# Substitutions in a minibinder against MutS

The target was the DNA mismatch repair protein MutS from Acidobacteriota.

Target sequence: MTENNENAEVNEFEPIEIEITDTIDLHAFAPQDVKALVKIYLEEAYKKGFKMVRIIHGKGIGVQREIVKKILRETTFVKSFRTADELTGGGSGATIVYFDSDS

Starting binder sequence: QRERERERANLEFLFYLIAKRVYERAMVIEKERGEELSDSEVIEVLENLMKELNGDDDDDEGEDEESKRMKRNLTNYVIKYYRMQQEKLAQ

Co-folded model of the target and the binder:
């Protein structure tokens, strides 16, 4: 015996496996979502074994960049971070993050 | 138009990361208890995770229909992801 299916509307997304790489692009994320995204991405990238990651936030008015920097300062497994303003890093619109080694 | 497509893909990636973390936490609980979690238990794991990620910065004055819809979509996504992973283990 099945009840009616009025609550069985198709979700907007079907779950899929998405590759986690050493680069994340924050363009077009709403500021309120950036905090959660960066926190969880850093944890997942660290667990996956990346030694460094690149966070692309753009050069604009710097709101995303400041959110990212605050999170990085509060994240215990982050060893250091720097602005990627040279030839390969995406310029001042990106931040390079170095993780601690285990222990 | 391209901006909207990018926004949707970004939201999907966030949903995926959250669902993956919820599944990992659920598996720890499942291993300790010896049985699968119910949908309501998975939702509890999700709610605890979201509190950790967002902190107390929410301003939920009044009722926001878009926020309620997003929470519902995320919840459905997370439950579906958990069930899909359980099906893979059963095979």

All structures and binding changes described here were predicted by computer, and none was measured at the bench.

## Round 1: Asn73→His + Tyr77→Ala

Asn73→His + Tyr77→Ala, both in the binder's third helix, reduced predicted binding relative to the starting design. Tyr77 had rested against target Phe13 and Pro15, and alanine reached neither. Asn73 had only grazed target Glu12, and histidine found no lasting partner. Losing the aromatic ring seemed the likelier cause, though the pair did not separate the two effects.

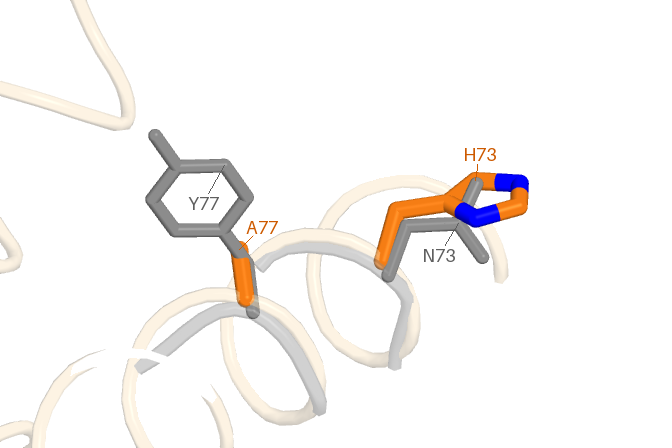
Tyr77→Ala and Asn73→His, with the old binder overlaid on the new pose, old side chains gray and new ones orange; target residues, blue in the close-ups, are too distant to appear here. Each close-up shows one of several predicted models, with close polar atoms joined by dashes; the description keeps to bonds found in a majority of the models.

## Round 2: Arg21→Phe + Leu53→Phe

Predicted affinity fell with Arg21→Phe + Leu53→Phe. In the first helix, Arg21 had lain against target Ile40 while forming salt bridges with target Glu43 and Glu44. Phenylalanine kept the Ile40 contact but had no charge to offer the acids, a plausible cost. In the second helix, Phe53 met target Ala36 and Ile40 just as leucine had, so its bulk brought no new partner.

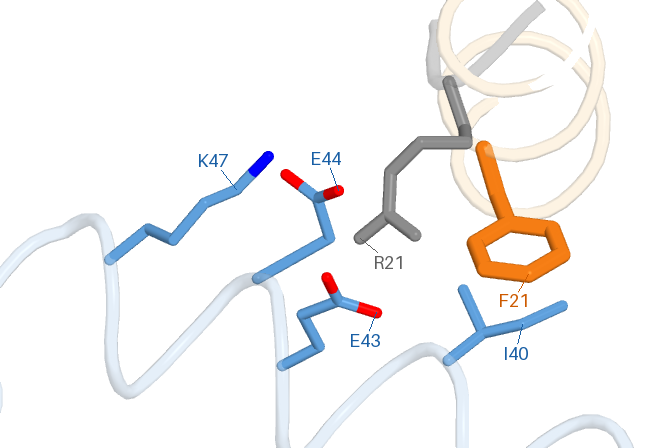
Arg21→Phe beside target Ile40, Glu43, Glu44 and Lys47.

## Round 3: Lys71→Arg + Val78→Ala

Lys71→Arg + Val78→Ala was predicted to destabilize the complex. Neither third-helix position engaged the target consistently, before or after, so direct contacts did not explain the result. Elsewhere, binder Asn10 lost its hydrogen bond to the target His27 backbone, and binder Asp57 its salt bridge with target Lys35. Trimming the valine may have loosened the binder's own packing.

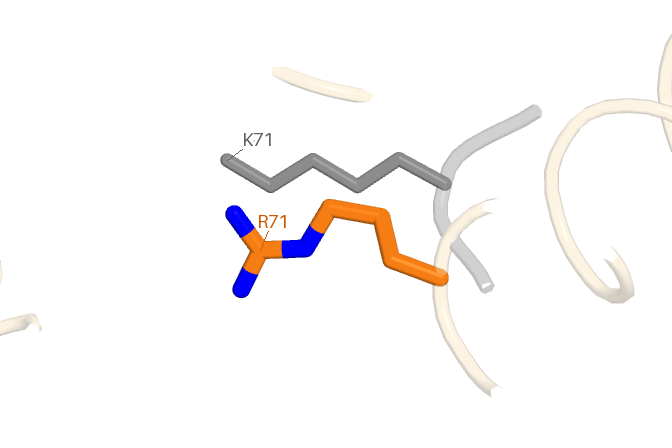
Lys71→Arg, with no target residue near enough to be shown.

## Round 4: Glu7→Arg + Arg8→Tyr

With Glu7→Arg + Arg8→Tyr, predicted binding was essentially unchanged, and the starting design remained the running best. Early in the first helix, Glu7 had leaned on target Ala28, and Arg8 had paired with target Glu12. Arg7 merely brushed target Ala28, Phe29 and Ala30, and Tyr8 skimmed target Phe13. Either the original contacts mattered little, or a new hydrogen bond from binder Arg6 to target His27 compensated.

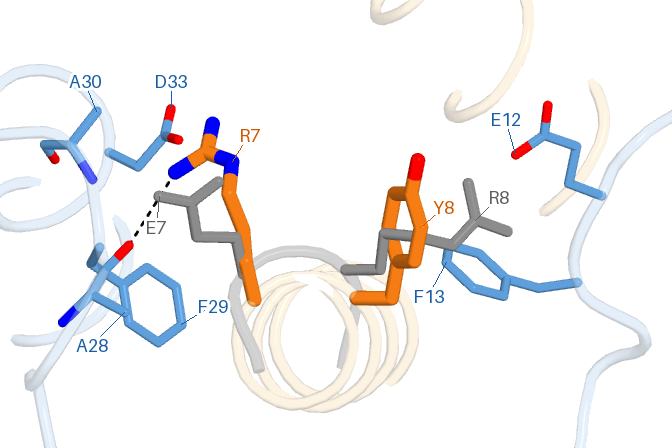
Arg8→Tyr and Glu7→Arg near target Glu12, Phe13, Ala28, Phe29 and Ala30.

## Round 5: Lys80→Tyr

Lys80→Tyr alone caused a large fall in predicted affinity. From the third helix, lysine had formed a salt bridge with target Glu14 and lain against target Pro15. Tyrosine gave up both for a contact with target Phe13, and binder Glu12 lost its own contact with that ring. The site appeared to prefer a flexible, positive side chain that could serve the acid and the proline together.

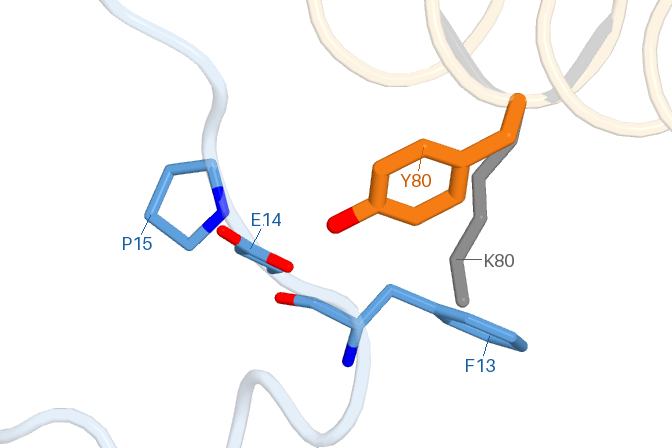
Lys80→Tyr with target Phe13, Glu14 and Pro15, the old binder overlaid on the new pose.

## Round 6: Tyr16→Arg + Asn54→Lys

Tyr16→Arg + Asn54→Lys was predicted to destabilize the complex severely. Tyr16, in the first helix, had covered target Ile16, Glu17 and Ile18 and hydrogen-bonded to Glu17. Arginine retained only the Ile18 contact, despite the acids nearby. Lys54, in the second helix, preserved the backbone hydrogen bond to target Lys35, although it added positive charge near that lysine. The contacts pointed mainly to the missing ring, without isolating it.

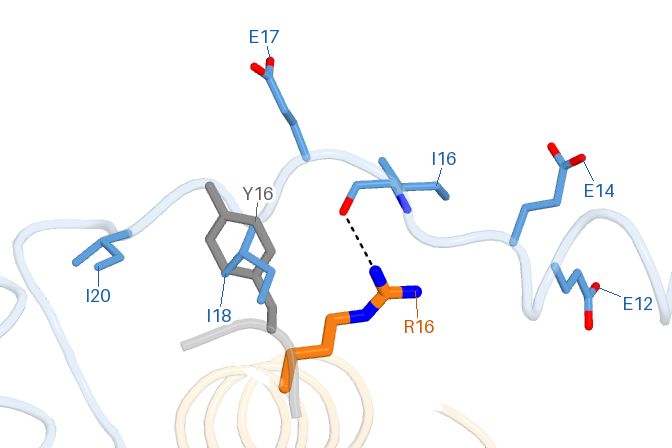
Tyr16→Arg among target residues including Ile16, Glu17 and Ile18.

## Round 7: Phe13→Ile + Asn76→His

Predicted binding was reduced by Phe13→Ile + Asn76→His. Binder Phe13 had reached from the first helix to target Ile18 and Ile24, which the shorter, branched isoleucine hardly met. In the third helix, histidine lost the faint contact Asn76 had made with target Asn11. The result suggested that position 13 needed reach as well as hydrophobicity.

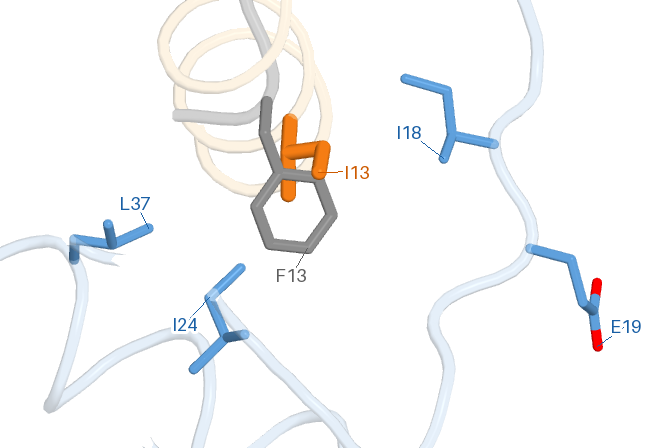
Phe13→Ile facing target Ile18, Glu19, Ile24 and Leu37.

## Round 8: Leu11→Ala + Tyr77→Arg

Predicted affinity dropped steeply with Leu11→Ala + Tyr77→Arg. Leu11 in the first helix and Tyr77 in the third had both pressed against target Phe13, with the tyrosine also covering target Pro15. Neither replacement held on to the target, and binder Glu12 and Phe15 lost the phenylalanine too. The nonpolar cradle around that ring seemed to have come apart, though the blame could not be divided between the substitutions.

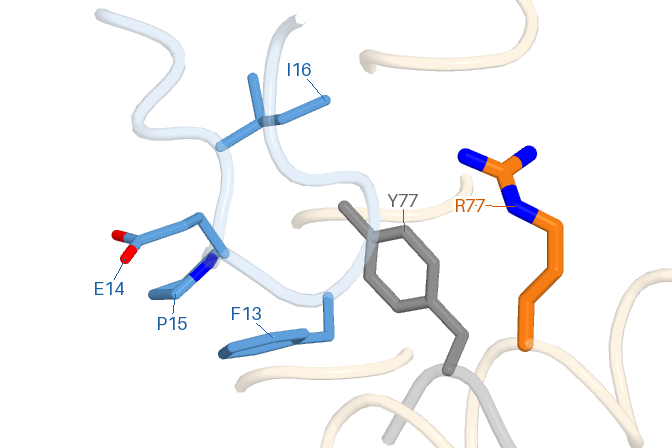
Tyr77→Arg near target Phe13, Glu14, Pro15 and Ile16.

## Round 9: Asn10→Gly

Asn10→Gly improved predicted binding and became the running best. This first-helix asparagine had hydrogen-bonded to the target His27 backbone and touched target Phe29, whereas glycine only skimmed target Ala28 and Phe29. The binder's Glu7 contact with target Ala28 and its Asp57 salt bridge with target Lys35 also disappeared.

These losses did not explain a gain, and glycine usually costs helix stability. Perhaps removing the side chain let the helix settle more comfortably against the target loop. In this design, binder Phe13 touched target Ile20, Phe29 and Leu37 as well as Ile18 and Ile24.

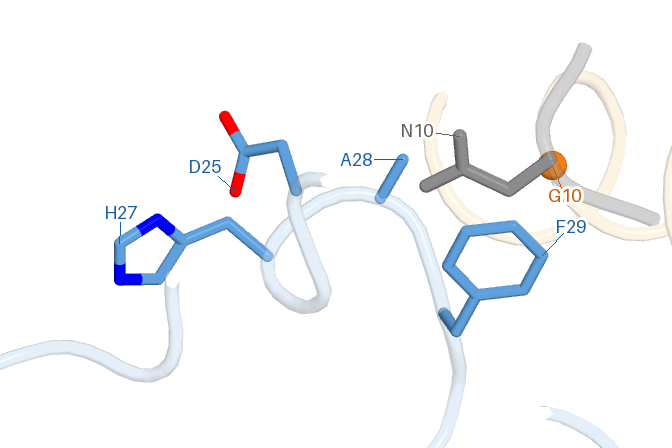
Asn10→Gly beside target Asp25, His27, Ala28 and Phe29.

## Round 10: Glu7→Val + Leu17→Tyr

On the Gly10 design, Glu7→Val + Leu17→Tyr greatly reduced predicted binding. Leu17 had sat among target Ile20, Ile40, Tyr41 and Glu44. Tyrosine hydrogen-bonded to the target Ile18 backbone but lost Ile20 and Tyr41, and binder Lys20 lost its salt bridge with target Glu44. Position 7 simply traded target Ala30 for Ala28. A long ring with a polar tip probably fitted the leucine's site poorly.

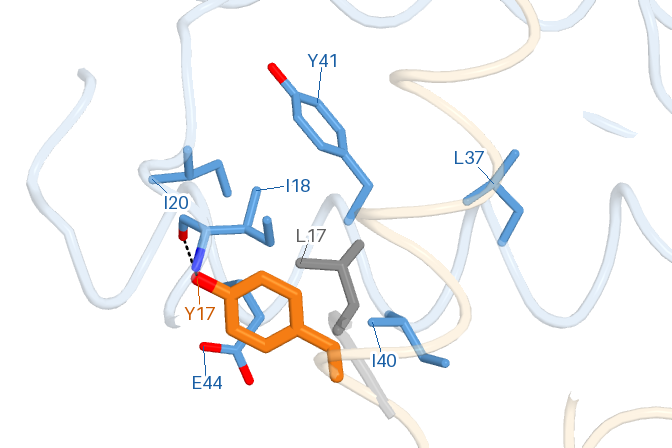
Leu17→Tyr among target Ile18, Ile20, Leu37, Ile40, Tyr41 and Glu44.

## Round 11: Phe13→Glu + Tyr16→Phe

Phe13→Glu + Tyr16→Phe was predicted to be strongly destabilizing. Of binder Phe13's hydrophobic partners, glutamate kept only target Ile20. Phe16 still covered target Ile16, Glu17 and Ile18, although it lost Ile20. Putting a carboxylate among nonpolar side chains looked the greater penalty, but any cost of removing the tyrosine hydroxyl remained hidden in the pair.

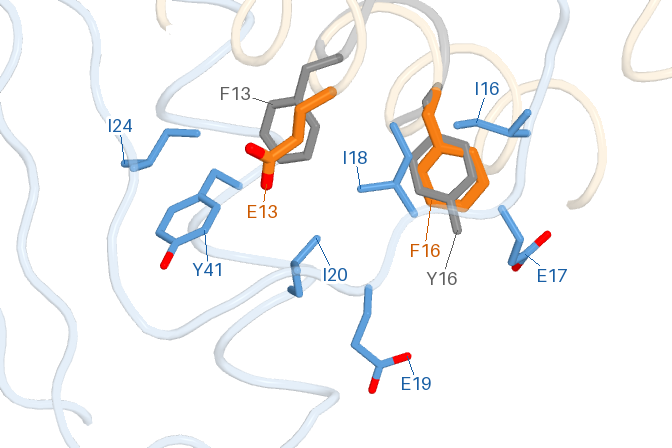
Phe13→Glu and Tyr16→Phe with target residues including Ile16, Glu17, Ile18, Ile20 and Ile24.

## Round 12: Gly10→Val + Glu24→Trp

A sharp fall in predicted affinity followed Gly10→Val + Glu24→Trp. Valine made fuller contact with target Ala28 and Phe29 than glycine had, but binder Leu14 lost target Asp33. Farther along the first helix, tryptophan only grazed target Lys47, with which Glu24 had formed a salt bridge. Crowding at position 10, the missing ion pair, or both could have been responsible.

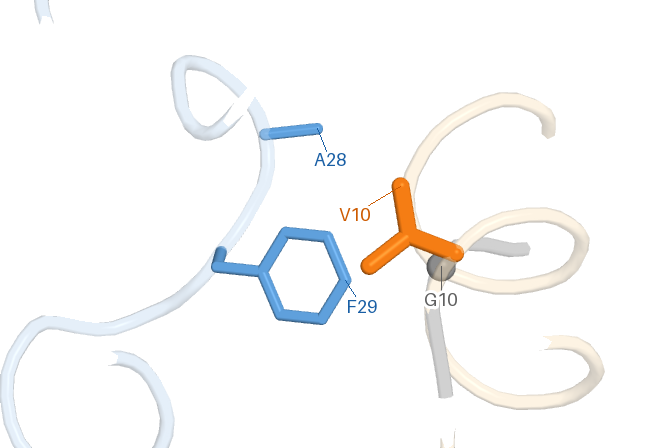
Gly10→Val against target Ala28 and Phe29.

## Round 13: Leu49→His + Leu53→Val

Leu49→His + Leu53→Val, both in the second helix, lowered predicted affinity. Position 49 stayed at the fringe of target Ile40. Val53 kept leucine's contacts with target Ala36 and Ile40 and the backbone hydrogen bond to target Lys39, but no longer lay against that lysine. A shorter side chain and a more polar neighbor may have thinned the nonpolar cover over this target helix.

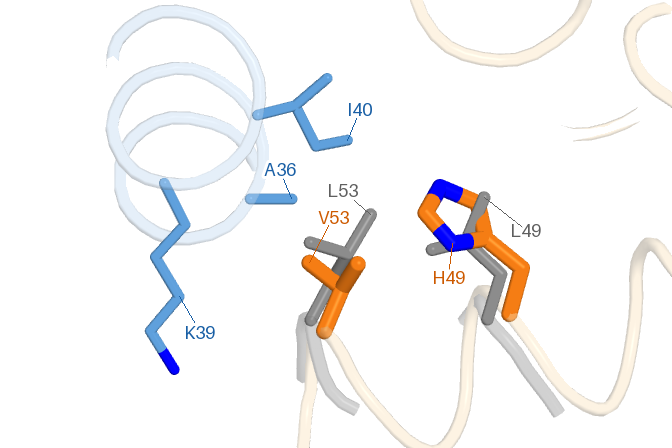
Leu53→Val and Leu49→His alongside target Ala36, Lys39 and Ile40.

## Round 14: Glu12→Gln + Asn73→Glu

Glu12→Gln + Asn73→Glu was predicted to stabilize the complex, and both joined Gly10 in the running best. Gln12 kept the glutamate's contacts with target Phe13 and Ile18 and added target Ile16. Position 73 had no persistent partner with either side chain. A neutral amide may have been easier to accommodate beside these nonpolar residues in an acidic stretch of the target, though it was not tested alone.

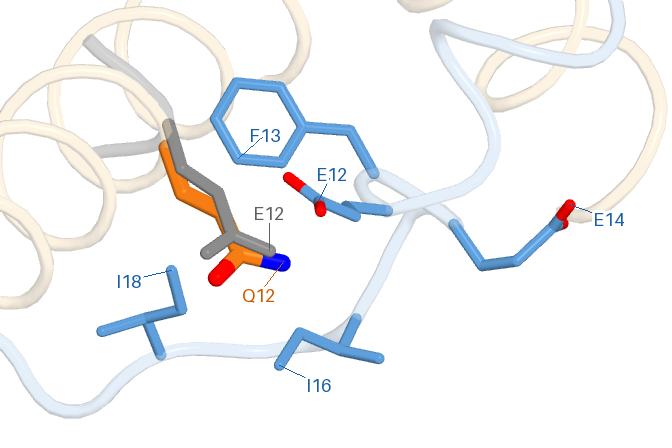
Glu12→Gln near target Glu12, Phe13, Glu14, Ile16 and Ile18.

## Round 15: Arg6→Asn

Arg6→Asn made no appreciable difference to predicted binding and was not carried forward. Both side chains made only glancing contact with target Ala28. In the starting design Arg6 had formed a salt bridge with target Asp25, but the running best no longer had it, so there was apparently little to lose.

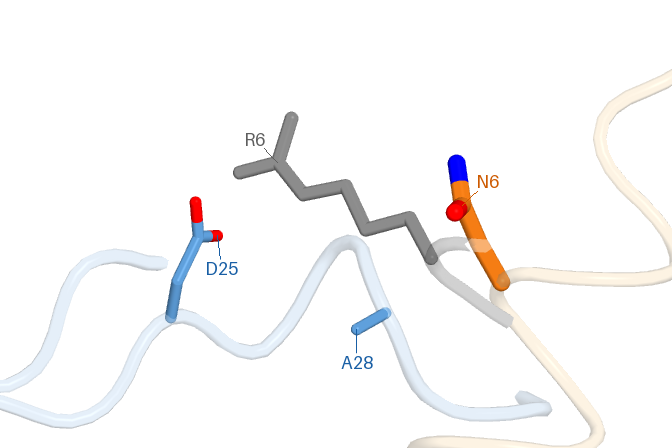
Arg6→Asn near target Asp25 and Ala28.

## Round 16: Gly10→Trp

Gly10→Trp reduced predicted binding drastically. The indole engaged target Ile24, Asp25 and Phe29, going well beyond glycine's light touch. However, binder Leu14 lost target Asp33, as it had in the Val10 design, and binder Leu53 lost its backbone hydrogen bond to target Lys39. This single substitution supported the idea that bulk at position 10 bought local contact at the expense of the wider fit.

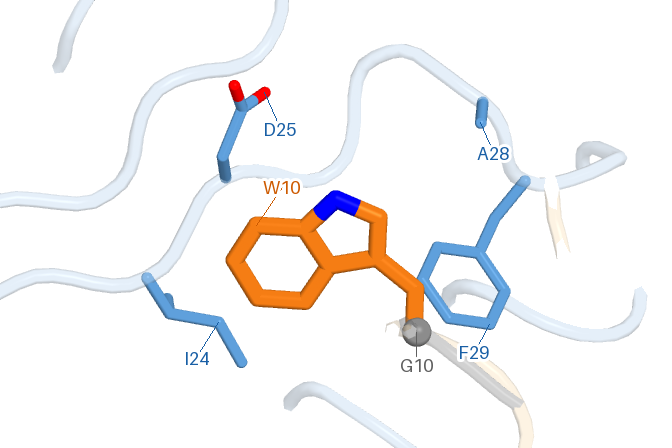
Gly10→Trp against target Ile24, Asp25, Ala28 and Phe29.

## Round 17: Lys80→Arg

Predicted affinity held about level with Lys80→Arg, so lysine stayed. Arginine preserved the salt bridge with target Glu14 and the contact with target Pro15, and added a hydrogen bond to the target Phe13 backbone without evident benefit. Set beside the tyrosine result, this suggested that a long, positive side chain was what mattered.

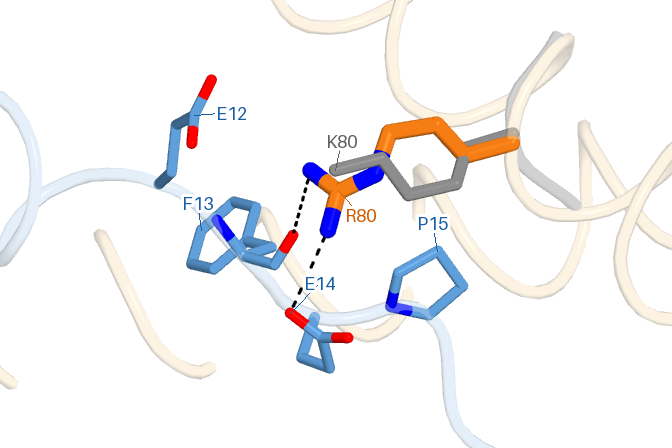
Lys80→Arg with target Glu12, Phe13, Glu14 and Pro15.

## Round 18: Leu14→Ile + Leu17→Ile

Leu14→Ile + Leu17→Ile was predicted to destabilize the complex substantially. The binder shifted on the target. Position 14 kept target Leu37 but exchanged Asp33 for Ile24 and Phe29, while position 17 kept target Ile40 and Tyr41 but lost Ile20. Binder Phe13 let go of target Ile18, and binder Glu24 of target Lys47. Since the isomers are similarly hydrophobic, branching closer to the backbone probably spoiled the fit at one or both sites.

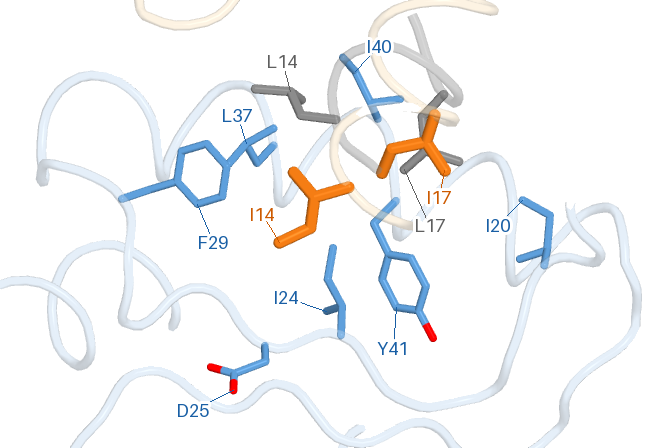
Leu17→Ile and Leu14→Ile among target residues including Ile20, Ile24, Phe29, Leu37, Ile40 and Tyr41.

## Round 19: Asp58→Ala + Met70→Glu

Predicted affinity rose with Asp58→Ala + Met70→Glu, and the pair entered the running best. Position 58, in an acidic binder loop, stayed clear of the target. Met70 in the third helix had also lacked a regular partner, while Glu70 came near target Asp33, an ordinarily repulsive arrangement. The contacts offered no explanation, and an effect on the binder's own conformation was only a possibility.

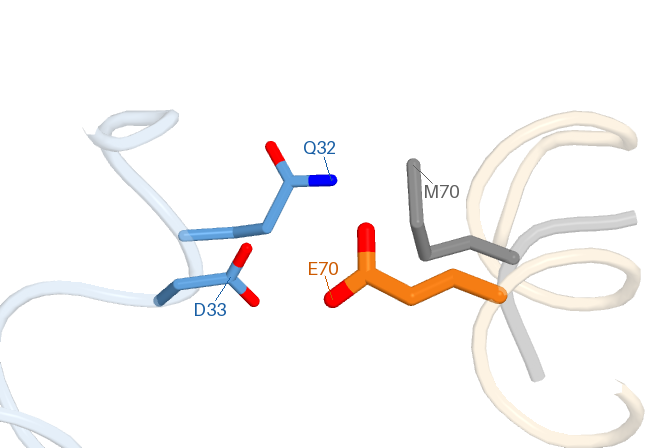
Met70→Glu near target Gln32 and Asp33.

## The resulting design

The best design overall carried Asn10→Gly + Glu12→Gln + Asp58→Ala + Met70→Glu + Asn73→Glu. Its predicted binding was much improved over the start, and its interface was modelled with confidence. In that model, binder Gln12 retained only its contact with target Phe13, and binder Glu73 touched target Glu12.

Final binder sequence: QRERERERAGLQFLFYLIAKRVYERAMVIEKERGEELSDSEVIEVLENLMKELNGDDADDEGEDEESKREKRELTNYVIKYYRMQQEKLAQ

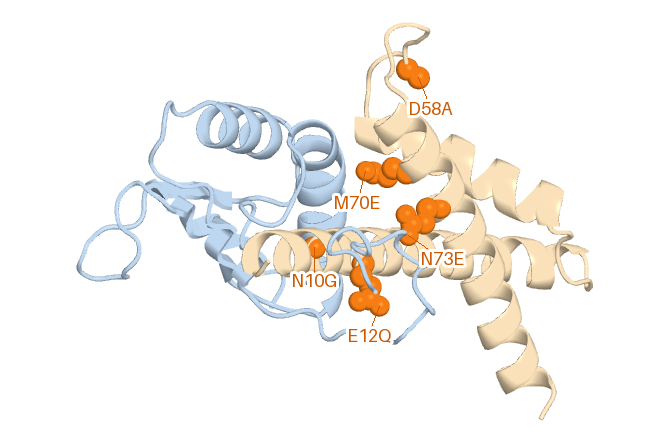
The whole final complex, with the target pale blue, the binder pale orange and the side chains that differ from the start as orange spheres.

## What this target wants from a binder

The predictions favored a closely fitted hydrophobic face on the binder's first helix. That meant an aromatic ring at position 13 for target Ile18, Ile20, Ile24, Phe29 and Tyr41, and leucines at 14 and 17 for target Leu37, Ile40 and their neighbors. Tyr16 covered target Ile16 through Ile18, and Leu53 extended the nonpolar surface over target Ala36 and Ile40. Target Phe13 was best served by binder Leu11, Phe15 and Tyr77, with Tyr77, Tyr81 and Met84 meeting target Pro15. Much of this evidence came from paired substitutions, and Phe15, Tyr81 and Met84 were never varied.

Around that core, the predictions favored complementary charges: lysine or arginine at binder position 80 for target Glu14 and, less certainly, Arg21 for target Glu43 and Glu44 and Glu24 for target Lys47. They preferred glycine at position 10 and, within a pair, neutral glutamine at 12, while positions 6 to 8 appeared more forgiving.

The predictions argued against bulk at position 10, shortened or charged replacements for the interface aromatics, β-branched residues in place of the core leucines, and rings in place of salt-bridging side chains. Extra contacts were no guarantee of better predicted binding, and the only single substitution that improved it removed a side chain.